Engineer: The target is chemotaxis protein CheY from Blastopirellula.

Target sequence: MTTANNESFAGTPVRPMRFLVIDDDRITRAILAEMLTPFGECDEAADADTGLRMILGANDDHKRYDVAFVDMIMPGSGGKDLLRALRSAEDEMGLAGSDGTKVVMITASRDSRSCVQAFMLGCESYVTKPFTSEQIESKLREIGTLAMA

Starting minibinder: SNFDGLTDEEAEELVFEFLDEFMPPNLKKGKKLEKKSPPARQAFKDFEKELDEHEAKNGKVTDKQEVEALSKFAEKMKKIAN

The two are predicted to dock like this:
Amino acid sequence: MTTANNESFAGTPVRPMRFLVIDDDRITRAILAEMLTPFGECDEAADADTGLRMILGANDDHKRYDVAFVDMIMPGSGGKDLLRALRSAEDEMGLAGSDGTKVVMITASRDSRSCVQAFMLGCESYVTKPFTSEQIESKLREIGTLAMA
Amino acid sequence: SNFDGLTDEEAEELVFEFLDEFMPPNLKKGKKLEKKSPPARQAFKDFEKELDEHEAKNGKVTDKQEVEALSKFAEKMKKIAN
């Protein structure tokens, strides 16, 4: 019998955050999911199509993801393709702006064209690999998911 | 240009700084950046055109050229948000 539930209710908001990590690299997914553990629950997807279906399914169940971390480059459909499809589907569902899932792009390089394109398609921010726990927490505060300390 | 003489490290740092200017905390409180407005779409077209012209001319975009284009884009987007 564990007491973990008592600790999370005693000092934390009633509802922990829900995250999704979408990256074809198993190691990167695992590292980021572990870094997110202090802030909420994290699901994982290994490709863009699976990730998109998970986000849209969560919206239908009223258990939306607060933040999706999406790798920019993946085999087949990339992160920008996912972002374009997600924002289109959200518009059709009547989820305007702040009601949609926040997206943070993950990239191995500082390619400003790709980052600006993703921004214009509707992501909230990006991080570059390699990243640290501190950088991930900072991003969550910057996009308004965590309260400023 | 204002970006003459940048080292690779300085250019990389400036790219991060300019990209971060699009974040909600860096805009006026309570403002959301309207990305689909005609001015925002034009700013994006100007940014892409500038990079396309450099790549067509030189085969690639240098760090200085990237920083210059991004700086102009960031300034335009901040004006739209304010």

Analyst: All structures and binding effects here are computed, not measured.

Engineer: The first candidate has the binder mutations Lys36Arg and Asp52Ile. Loop residue Lys36 forms a salt bridge with the target's Asp91, and Asp52, in helix 2, with its Arg113. Gain, loss, or wash?

Analyst: A large predicted loss, with no reliable binding pose. Arginine keeps its charge but isoleucine cannot pair with Arg113, so Asp52Ile is the likelier cause. The starting design remains the running best.

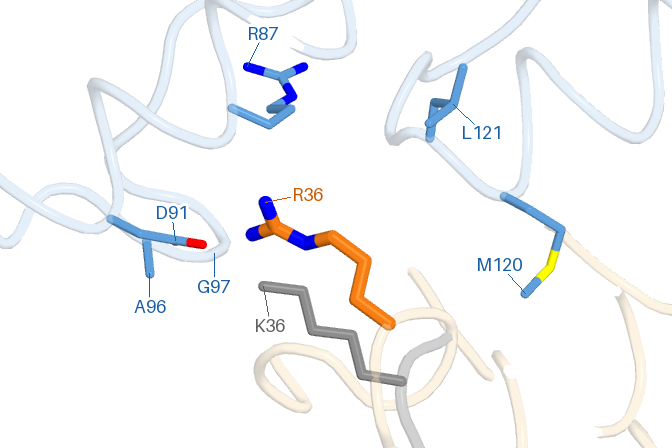
Lys36Arg near the target's Asp91, with the old side chain gray, the new one orange and target residues blue. Here and below, any dashes link polar atoms that lie close in one sampled model; the text counts only contacts that most of the models share.

Engineer: The binder's Phe44 packs against target Val116, Gln117 and Met120, its Glu48 hydrogen-bonds to Gln117, and its Met77 touches Met120. Should I expect Phe44Met, Glu48Met and Met77Ile to leave binding intact, or change it?

Analyst: Change it for the worse, as modelled. Met44 misses Val116, Met48 swaps the hydrogen bond for packing on Arg113 and Gln117, and Ile77 has no lasting contact. Thinner coverage of this target helix may be responsible.

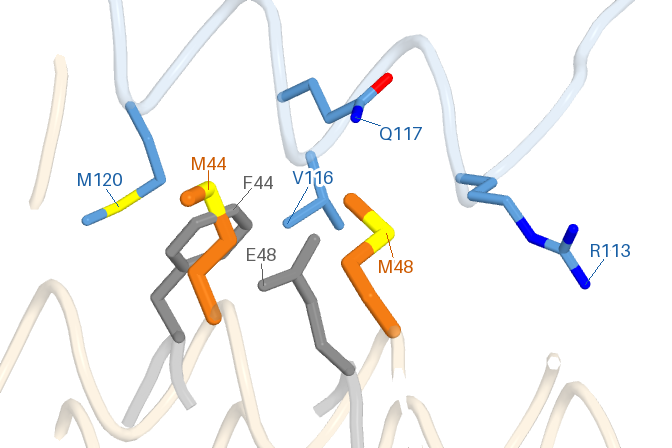
Phe44Met and Glu48Met beside target Arg113, Val116, Gln117 and Met120.

Engineer: Leu19, in binder helix 1, rests on target Cys115 and Tyr126, while Glu55, in helix 2, pairs with Arg113. Do Leu19Tyr and Glu55Trp give the target a stronger partner?

Analyst: No, a far weaker one is predicted, with no dependable pose. The bulky rings may crowd the interface, and tryptophan gives up a salt bridge.

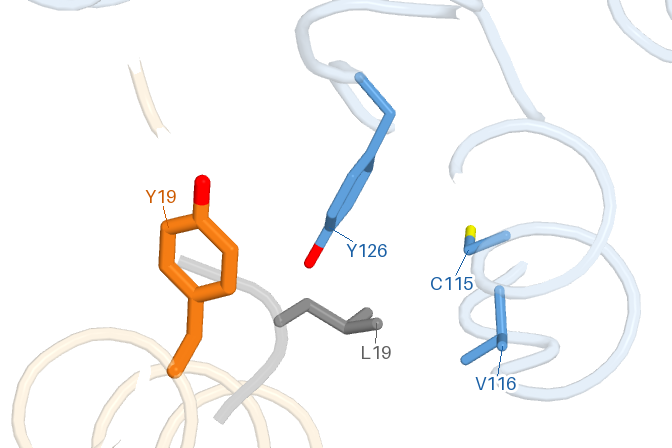
Leu19Tyr overlaid on the earlier pose, near target Cys115 and Tyr126.

Engineer: The binder's Val15, in helix 1, touches target Arg110 and Ser112; its loop residue Glu34 has no stable contact. What do Val15Met and Glu34Asn do to affinity?

Analyst: They raise predicted affinity, making this the running best. Met15 touches only Ser112, and Asn34 stays uninvolved. Elsewhere, binder Asp8 gains a backbone hydrogen bond with Arg110, Leu19 reaches Ser112, and Glu48 pairs with Arg113. The gain may come from subtle reseating of the binder.

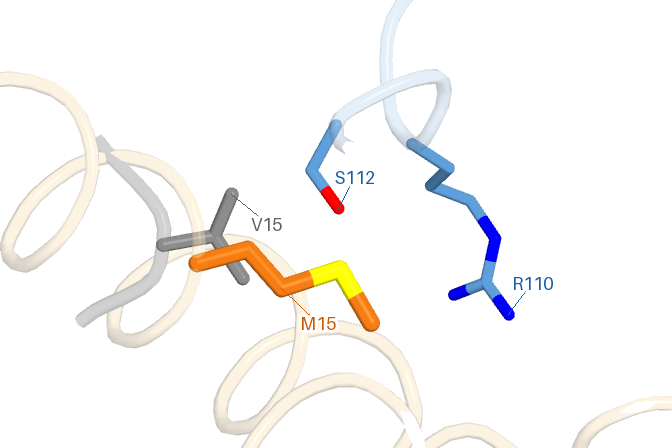
Val15Met beside target Arg110 and Ser112.

Engineer: From there, take Met23Val and Glu48Asp. The binder's loop residue Met23 now lies against target Cys115, Phe119 and Tyr126, and Glu48 engages Arg113 and Gln117. Do they reduce the binder's hold?

Analyst: Yes, the computed hold is reduced. Val23 touches Ser125 and Tyr126 but leaves Cys115 and Phe119. Asp48 keeps the salt bridge without the Gln117 hydrogen bond. Both side chains seem too short.

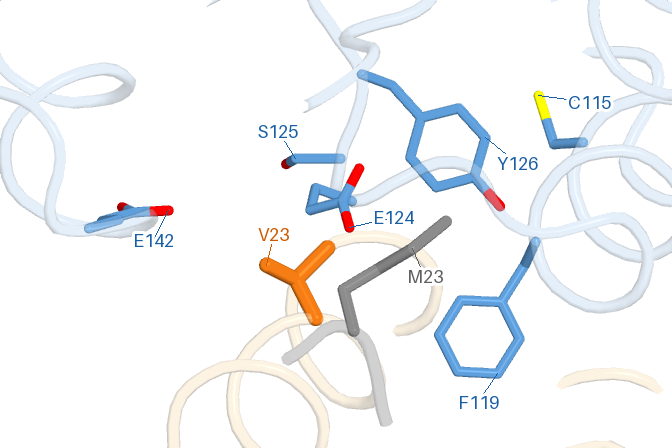
Met23Val among target Cys115, Phe119, Ser125 and Tyr126.

Engineer: The binder's Leu33 packs against target Phe119, Ala40 grazes Met120, and Glu48 engages Arg113 and Gln117. Are Leu33Ile, Ala40Ile and Glu48Ala harmful or helpful?

Analyst: Very harmful, the predictions suggest, and no convincing pose emerges. Alanine can make neither of glutamate's polar contacts, a plausible cause, though the isoleucines may contribute.

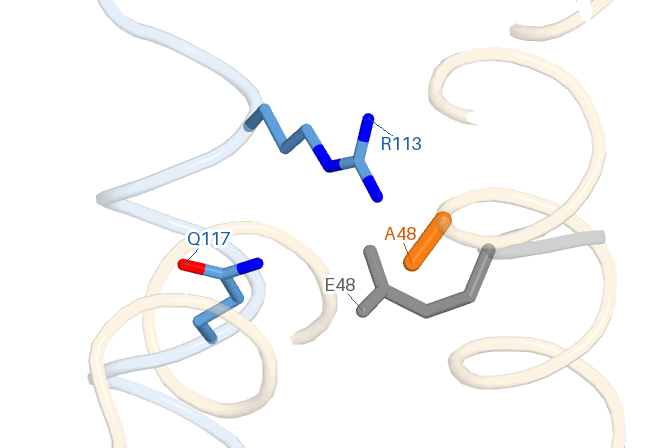
Glu48Ala overlaid on the earlier pose, near target Arg113 and Gln117.

Engineer: Phe44Arg and Glu55Leu replace the binder's ring over target Val116, Gln117 and Met120, and an acid paired with Arg113. Gain, loss, or wash?

Analyst: A heavy predicted loss, without a trustworthy pose. A positive charge on a largely hydrophobic patch is probably costly, as is removing a salt bridge nearby.

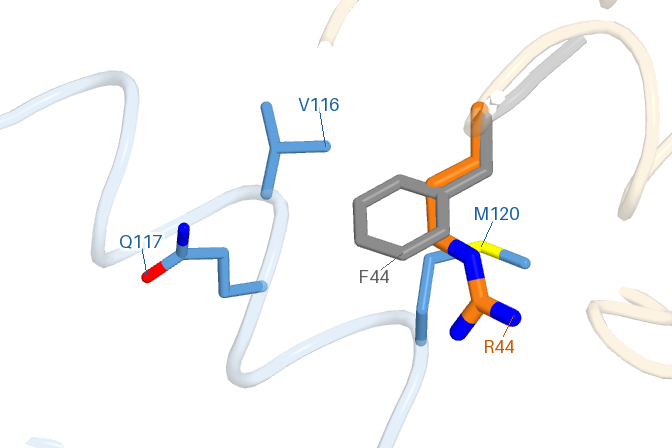
Phe44Arg overlaid on the earlier pose, near target Val116, Gln117 and Met120.

Engineer: In binder helix 3, Asp63 pairs with target Arg110 and Phe73 covers Val116 and Met120. Should I expect Asp63Gln and Phe73Asn, plus Glu48Gln opposite Arg113 and Gln117, to change binding?

Analyst: Yes, much for the worse in the prediction, which finds no credible pose. Amides can hydrogen-bond but cannot offset arginine's charge, and asparagine is probably a poor cover for hydrophobic residues.

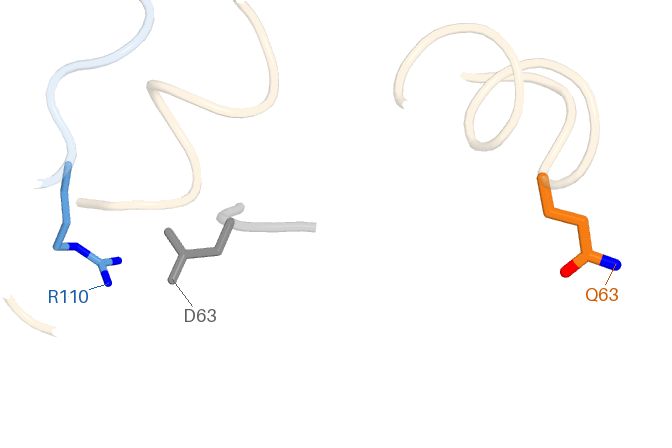
Asp63Gln overlaid on the earlier pose, near target Arg110.

Engineer: Phe44Leu and Asp52Phe alter the binder's packing on target Val116, Gln117 and Met120, and a salt bridge to Arg113. Does the target get a stronger partner?

Analyst: No, a weaker one is expected. Leu44 reaches only Met120, Phe52 finds no steady partner, and binder Glu48 loses its salt bridge too. Hydrophobicity alone apparently replaces neither the ring's breadth nor the acid's charge.

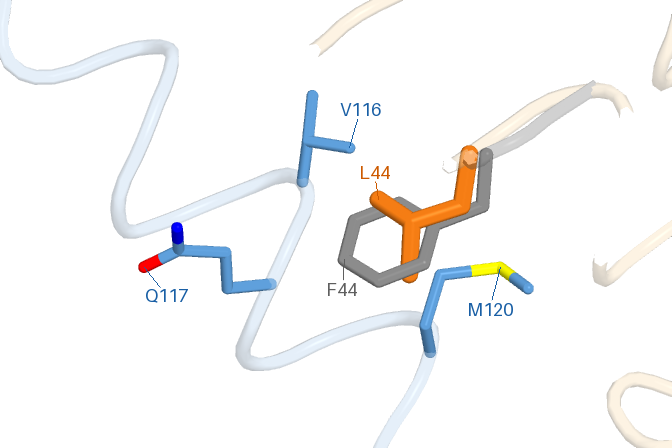
Phe44Leu beside target Val116, Gln117 and Met120.

Engineer: The binder's Lys36 pairs with target Asp91, and its Phe73 sits on Val116 and Met120. What do Lys36Tyr and Phe73Trp do to affinity?

Analyst: They sharply lower predicted affinity. Tyr36 gives up the salt bridge and merely brushes the region around Met120. Trp73 contacts Val116 and Phe119, while binder Glu48 and Glu66 lose bonds to Arg113. The larger ring may shift neighbouring helices.

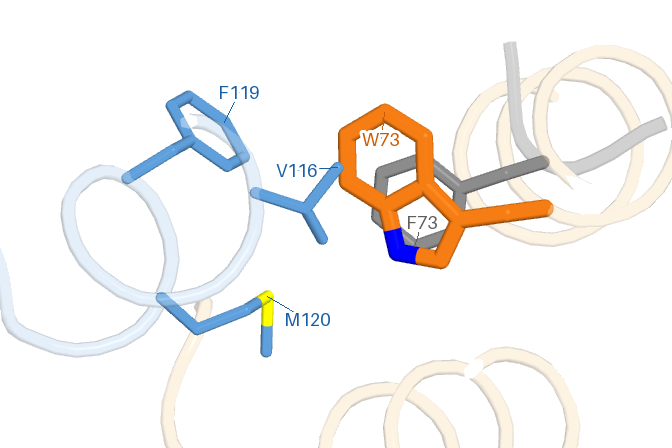
Phe73Trp beside target Val116, Phe119 and Met120.

Engineer: The binder's Leu19 touches target Ser112, Cys115 and Tyr126, Ala40 skims Met120, and Leu51 leans on Arg113. Do Leu19Val, Ala40Lys and Leu51Ile loosen the hold?

Analyst: Yes, the modelled hold is greatly reduced, leaving no reliable pose. Valine and isoleucine branch near the backbone, which may spoil the fit and the helices, while lysine brings charge near Met120.

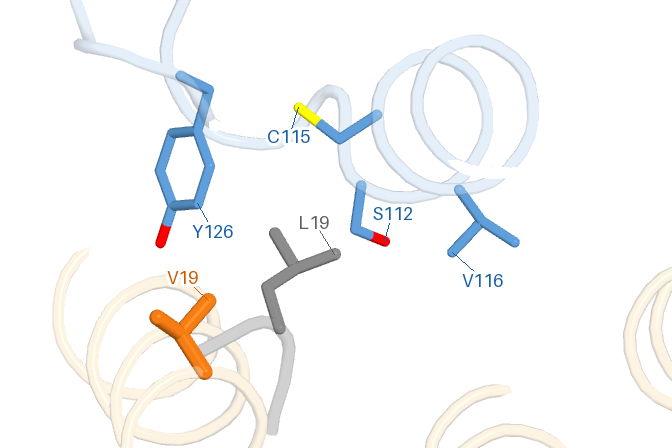
Leu19Val overlaid on the earlier pose, near target Ser112, Cys115 and Tyr126.

Engineer: Are Met23Thr, Phe44Thr and Asp52Gln harmful or helpful? The binder's Met23 covers target Cys115, Phe119 and Tyr126, Phe44 spans Val116, Gln117 and Met120, and Asp52 pairs with Arg113.

Analyst: Harmful, by prediction. Thr23 instead hydrogen-bonds to the Glu124 backbone and touches Ile143, Thr44 keeps only Met120, and Gln52 hardly reaches Arg113. The new contacts seem not to repay the lost packing and charge.

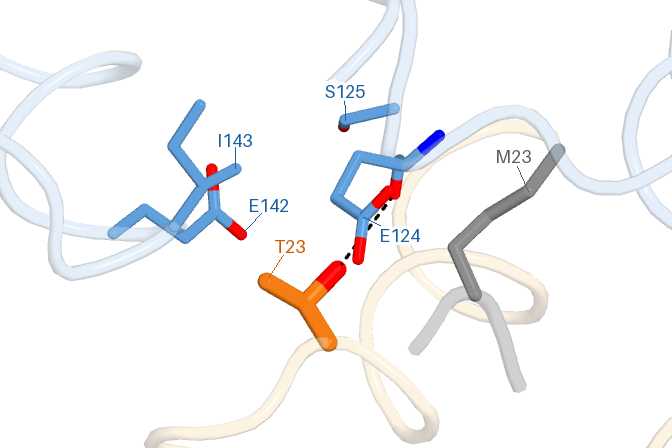
Met23Thr near target Glu124 and Ile143, with the old binder overlaid on the new pose.

Engineer: The binder's Asp52 and Glu55 both pair with target Arg113, while Glu66 hydrogen-bonds to Ser112 and the Arg113 backbone. Asp52Asn, Glu55Lys and Glu66Met: gain, loss, or wash?

Analyst: A steep computed loss, with no settled pose. The acids around Arg113 are stripped away, and the incoming lysine probably repels it.

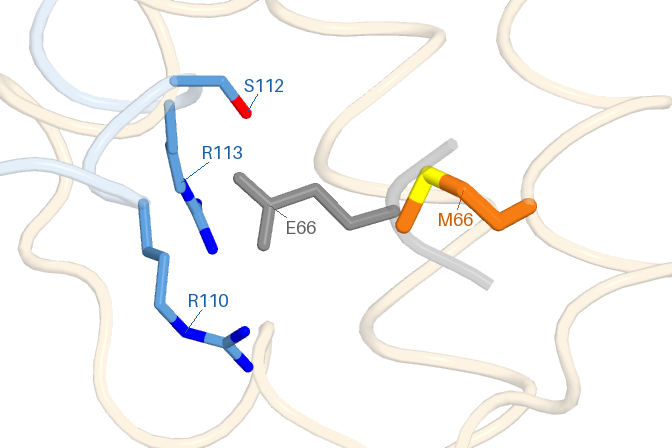
Glu66Met overlaid on the earlier pose, near target Ser112 and Arg113.

Engineer: The binder's Phe22 meets target Phe119, Pro25 meets Glu142, and Glu48 engages Arg113 and Gln117. Should I expect Phe22Tyr, Pro25Met and Glu48Asn to leave binding intact?

Analyst: No, predicted binding worsens. Tyr22 and Met25 lose regular contact, and Asn48 only grazes Arg113. Asparagine probably lacks the necessary reach and charge, and replacing proline may loosen the loop.

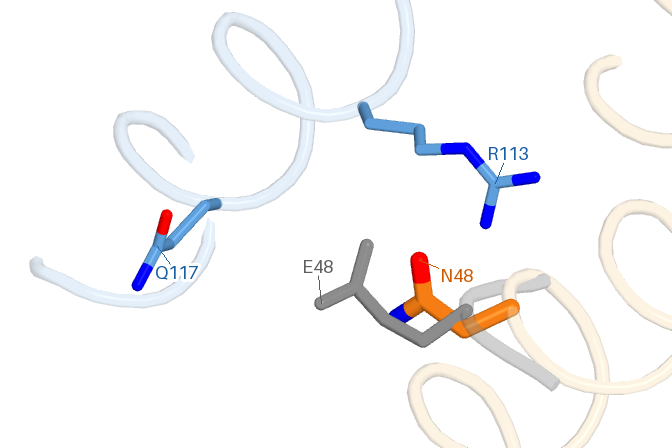
Glu48Asn beside target Arg113 and Gln117.

Engineer: The binder's Glu12 hydrogen-bonds to target Ser109 and touches Arg110. Its Phe16 packs on Ser109, Tyr126 and Thr128, with a backbone hydrogen bond to Tyr126, and Ala40 grazes Met120. Do Glu12Gln, Phe16Ala and Ala40Ile make a stronger partner?

Analyst: Yes, a stronger one is predicted, and it becomes the running best. Gln12 packs against Ser109 and Arg110, Ala16 scarcely touches Tyr126, and Ile40 rests on Met120. Binder Met15 gains Arg110, while Leu33 leaves Phe119. Fuller coverage of Met120 may help, but the contacts don't explain why the ring is dispensable. Ala40Ile also appeared in a losing candidate, so context matters.

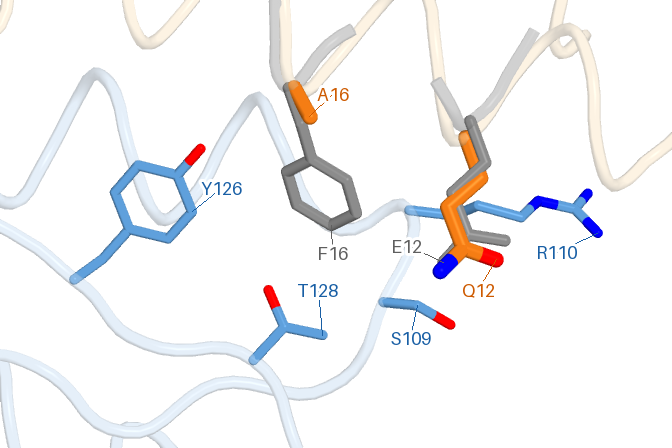
Phe16Ala and Glu12Gln near target Ser109, Arg110, Tyr126 and Thr128.

Engineer: On that design, the binder's loop residue Lys31 has no persistent contact, and Ile40 packs on target Met120. What do Lys31Arg and Ile40Ala do to affinity?

Analyst: They lower computed affinity greatly. Arg31 pairs with target Asp91 and hydrogen-bonds to the Arg87 backbone, but sits near that residue's positive charge. Ala40 hardly touches Met120, and binder Asp8 and Gln12 lose Arg110. Repulsion, lost packing or both could be responsible.

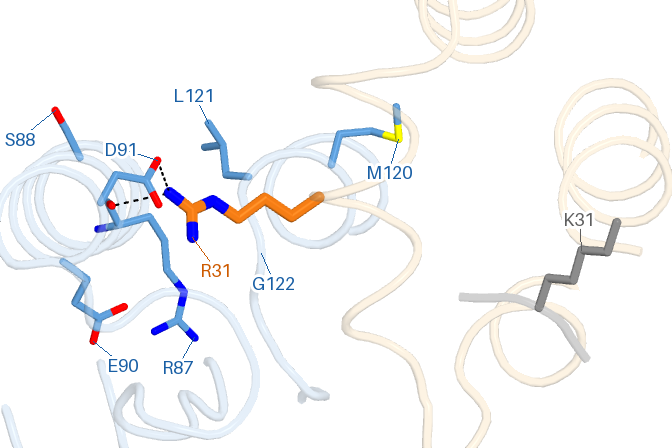
Lys31Arg near target Arg87 and Asp91, with the old binder overlaid on the new pose.

Engineer: The binder's Phe22 touches target Phe119, Met23 covers Cys115, Phe119 and Tyr126, and Glu48 engages Arg113 and Gln117. Do Phe22Tyr, Met23Ala and Glu48Phe reduce the hold?

Analyst: Yes, severely in the prediction, which yields no dependable pose. Alanine likely leaves a hydrophobic gap, and phenylalanine cannot supply glutamate's polar bonds.

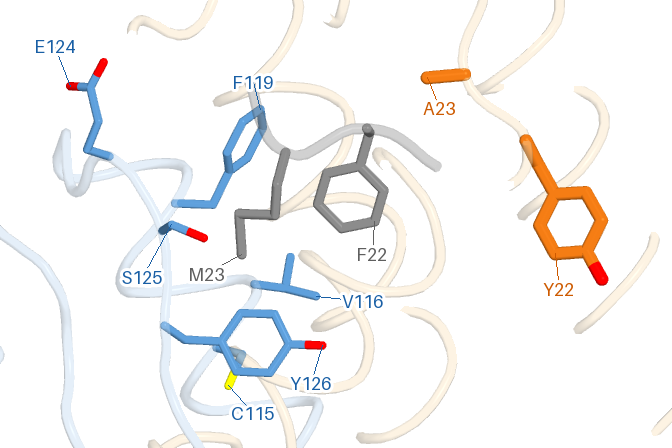
Met23Ala and Phe22Tyr overlaid on the earlier pose, near target Cys115, Phe119 and Tyr126.

Engineer: Are Phe22Val, Pro25Ala and Glu48Gly harmful or helpful? The binder's Phe22 meets target Phe119, Pro25 meets Glu142 and Ile143, and Glu48 engages Arg113 and Gln117.

Analyst: Very harmful, as modelled. Val22 and Ala25 fall out of contact, and Gly48 barely approaches Arg113. All three probably lack reach, and glycine may also destabilize helix 2.

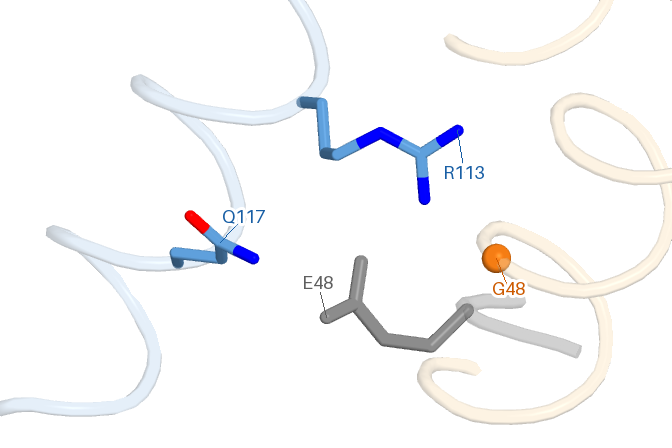
Glu48Gly beside target Arg113 and Gln117.

Engineer: Which design is best overall?

Analyst: The one carrying Val15Met and Glu34Asn plus Glu12Gln, Phe16Ala and Ala40Ile. Its predicted binding is far better than the start's, with a confidently modelled interface.

Final sequence: SNFDGLTDEEAQELMAEFLDEFMPPNLKKGKKLNKKSPPIRQAFKDFEKELDEHEAKNGKVTDKQEVEALSKFAEKMKKIAN

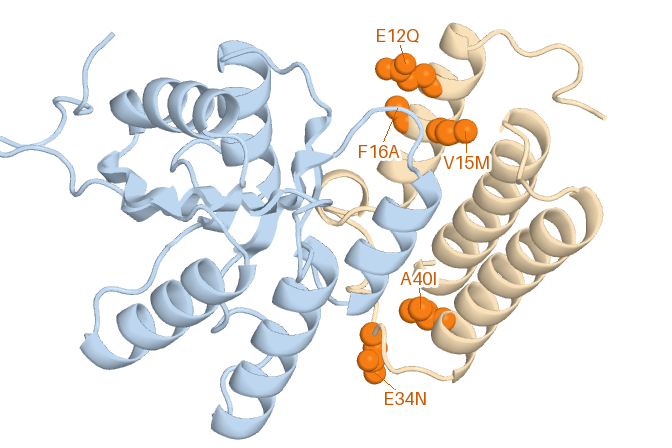
The final complex, with the target pale blue, the binder pale orange and side chains that differ from the start as orange spheres.

Engineer: What does this target want from a binder?

Analyst: The predictions favor acids facing its arginines: binder Glu48, Asp52 and Glu55 around Arg113, and Asp8 and Asp63 at Arg110. Binder Glu66 adds hydrogen bonds around Ser112, and Lys36 pairs with the target's Asp91.

They also favor well-fitted hydrophobic side chains: binder Leu19, Phe22 and Met23 over the target's Cys115, Phe119 and Tyr126, and binder Ile40, Phe44 and Phe73 over its Val116, Phe119 and Met120. Binder position 16 can do without a ring.

Avoid neutralizing or shortening those acids, placing positive charge near the target's arginines, and shrinking or adding polarity to the hydrophobic contacts at binder positions 19, 22, 23, 44 and 73. Extra bulk is no sure remedy. Because the mutations always came in groups, each preference remains an inference.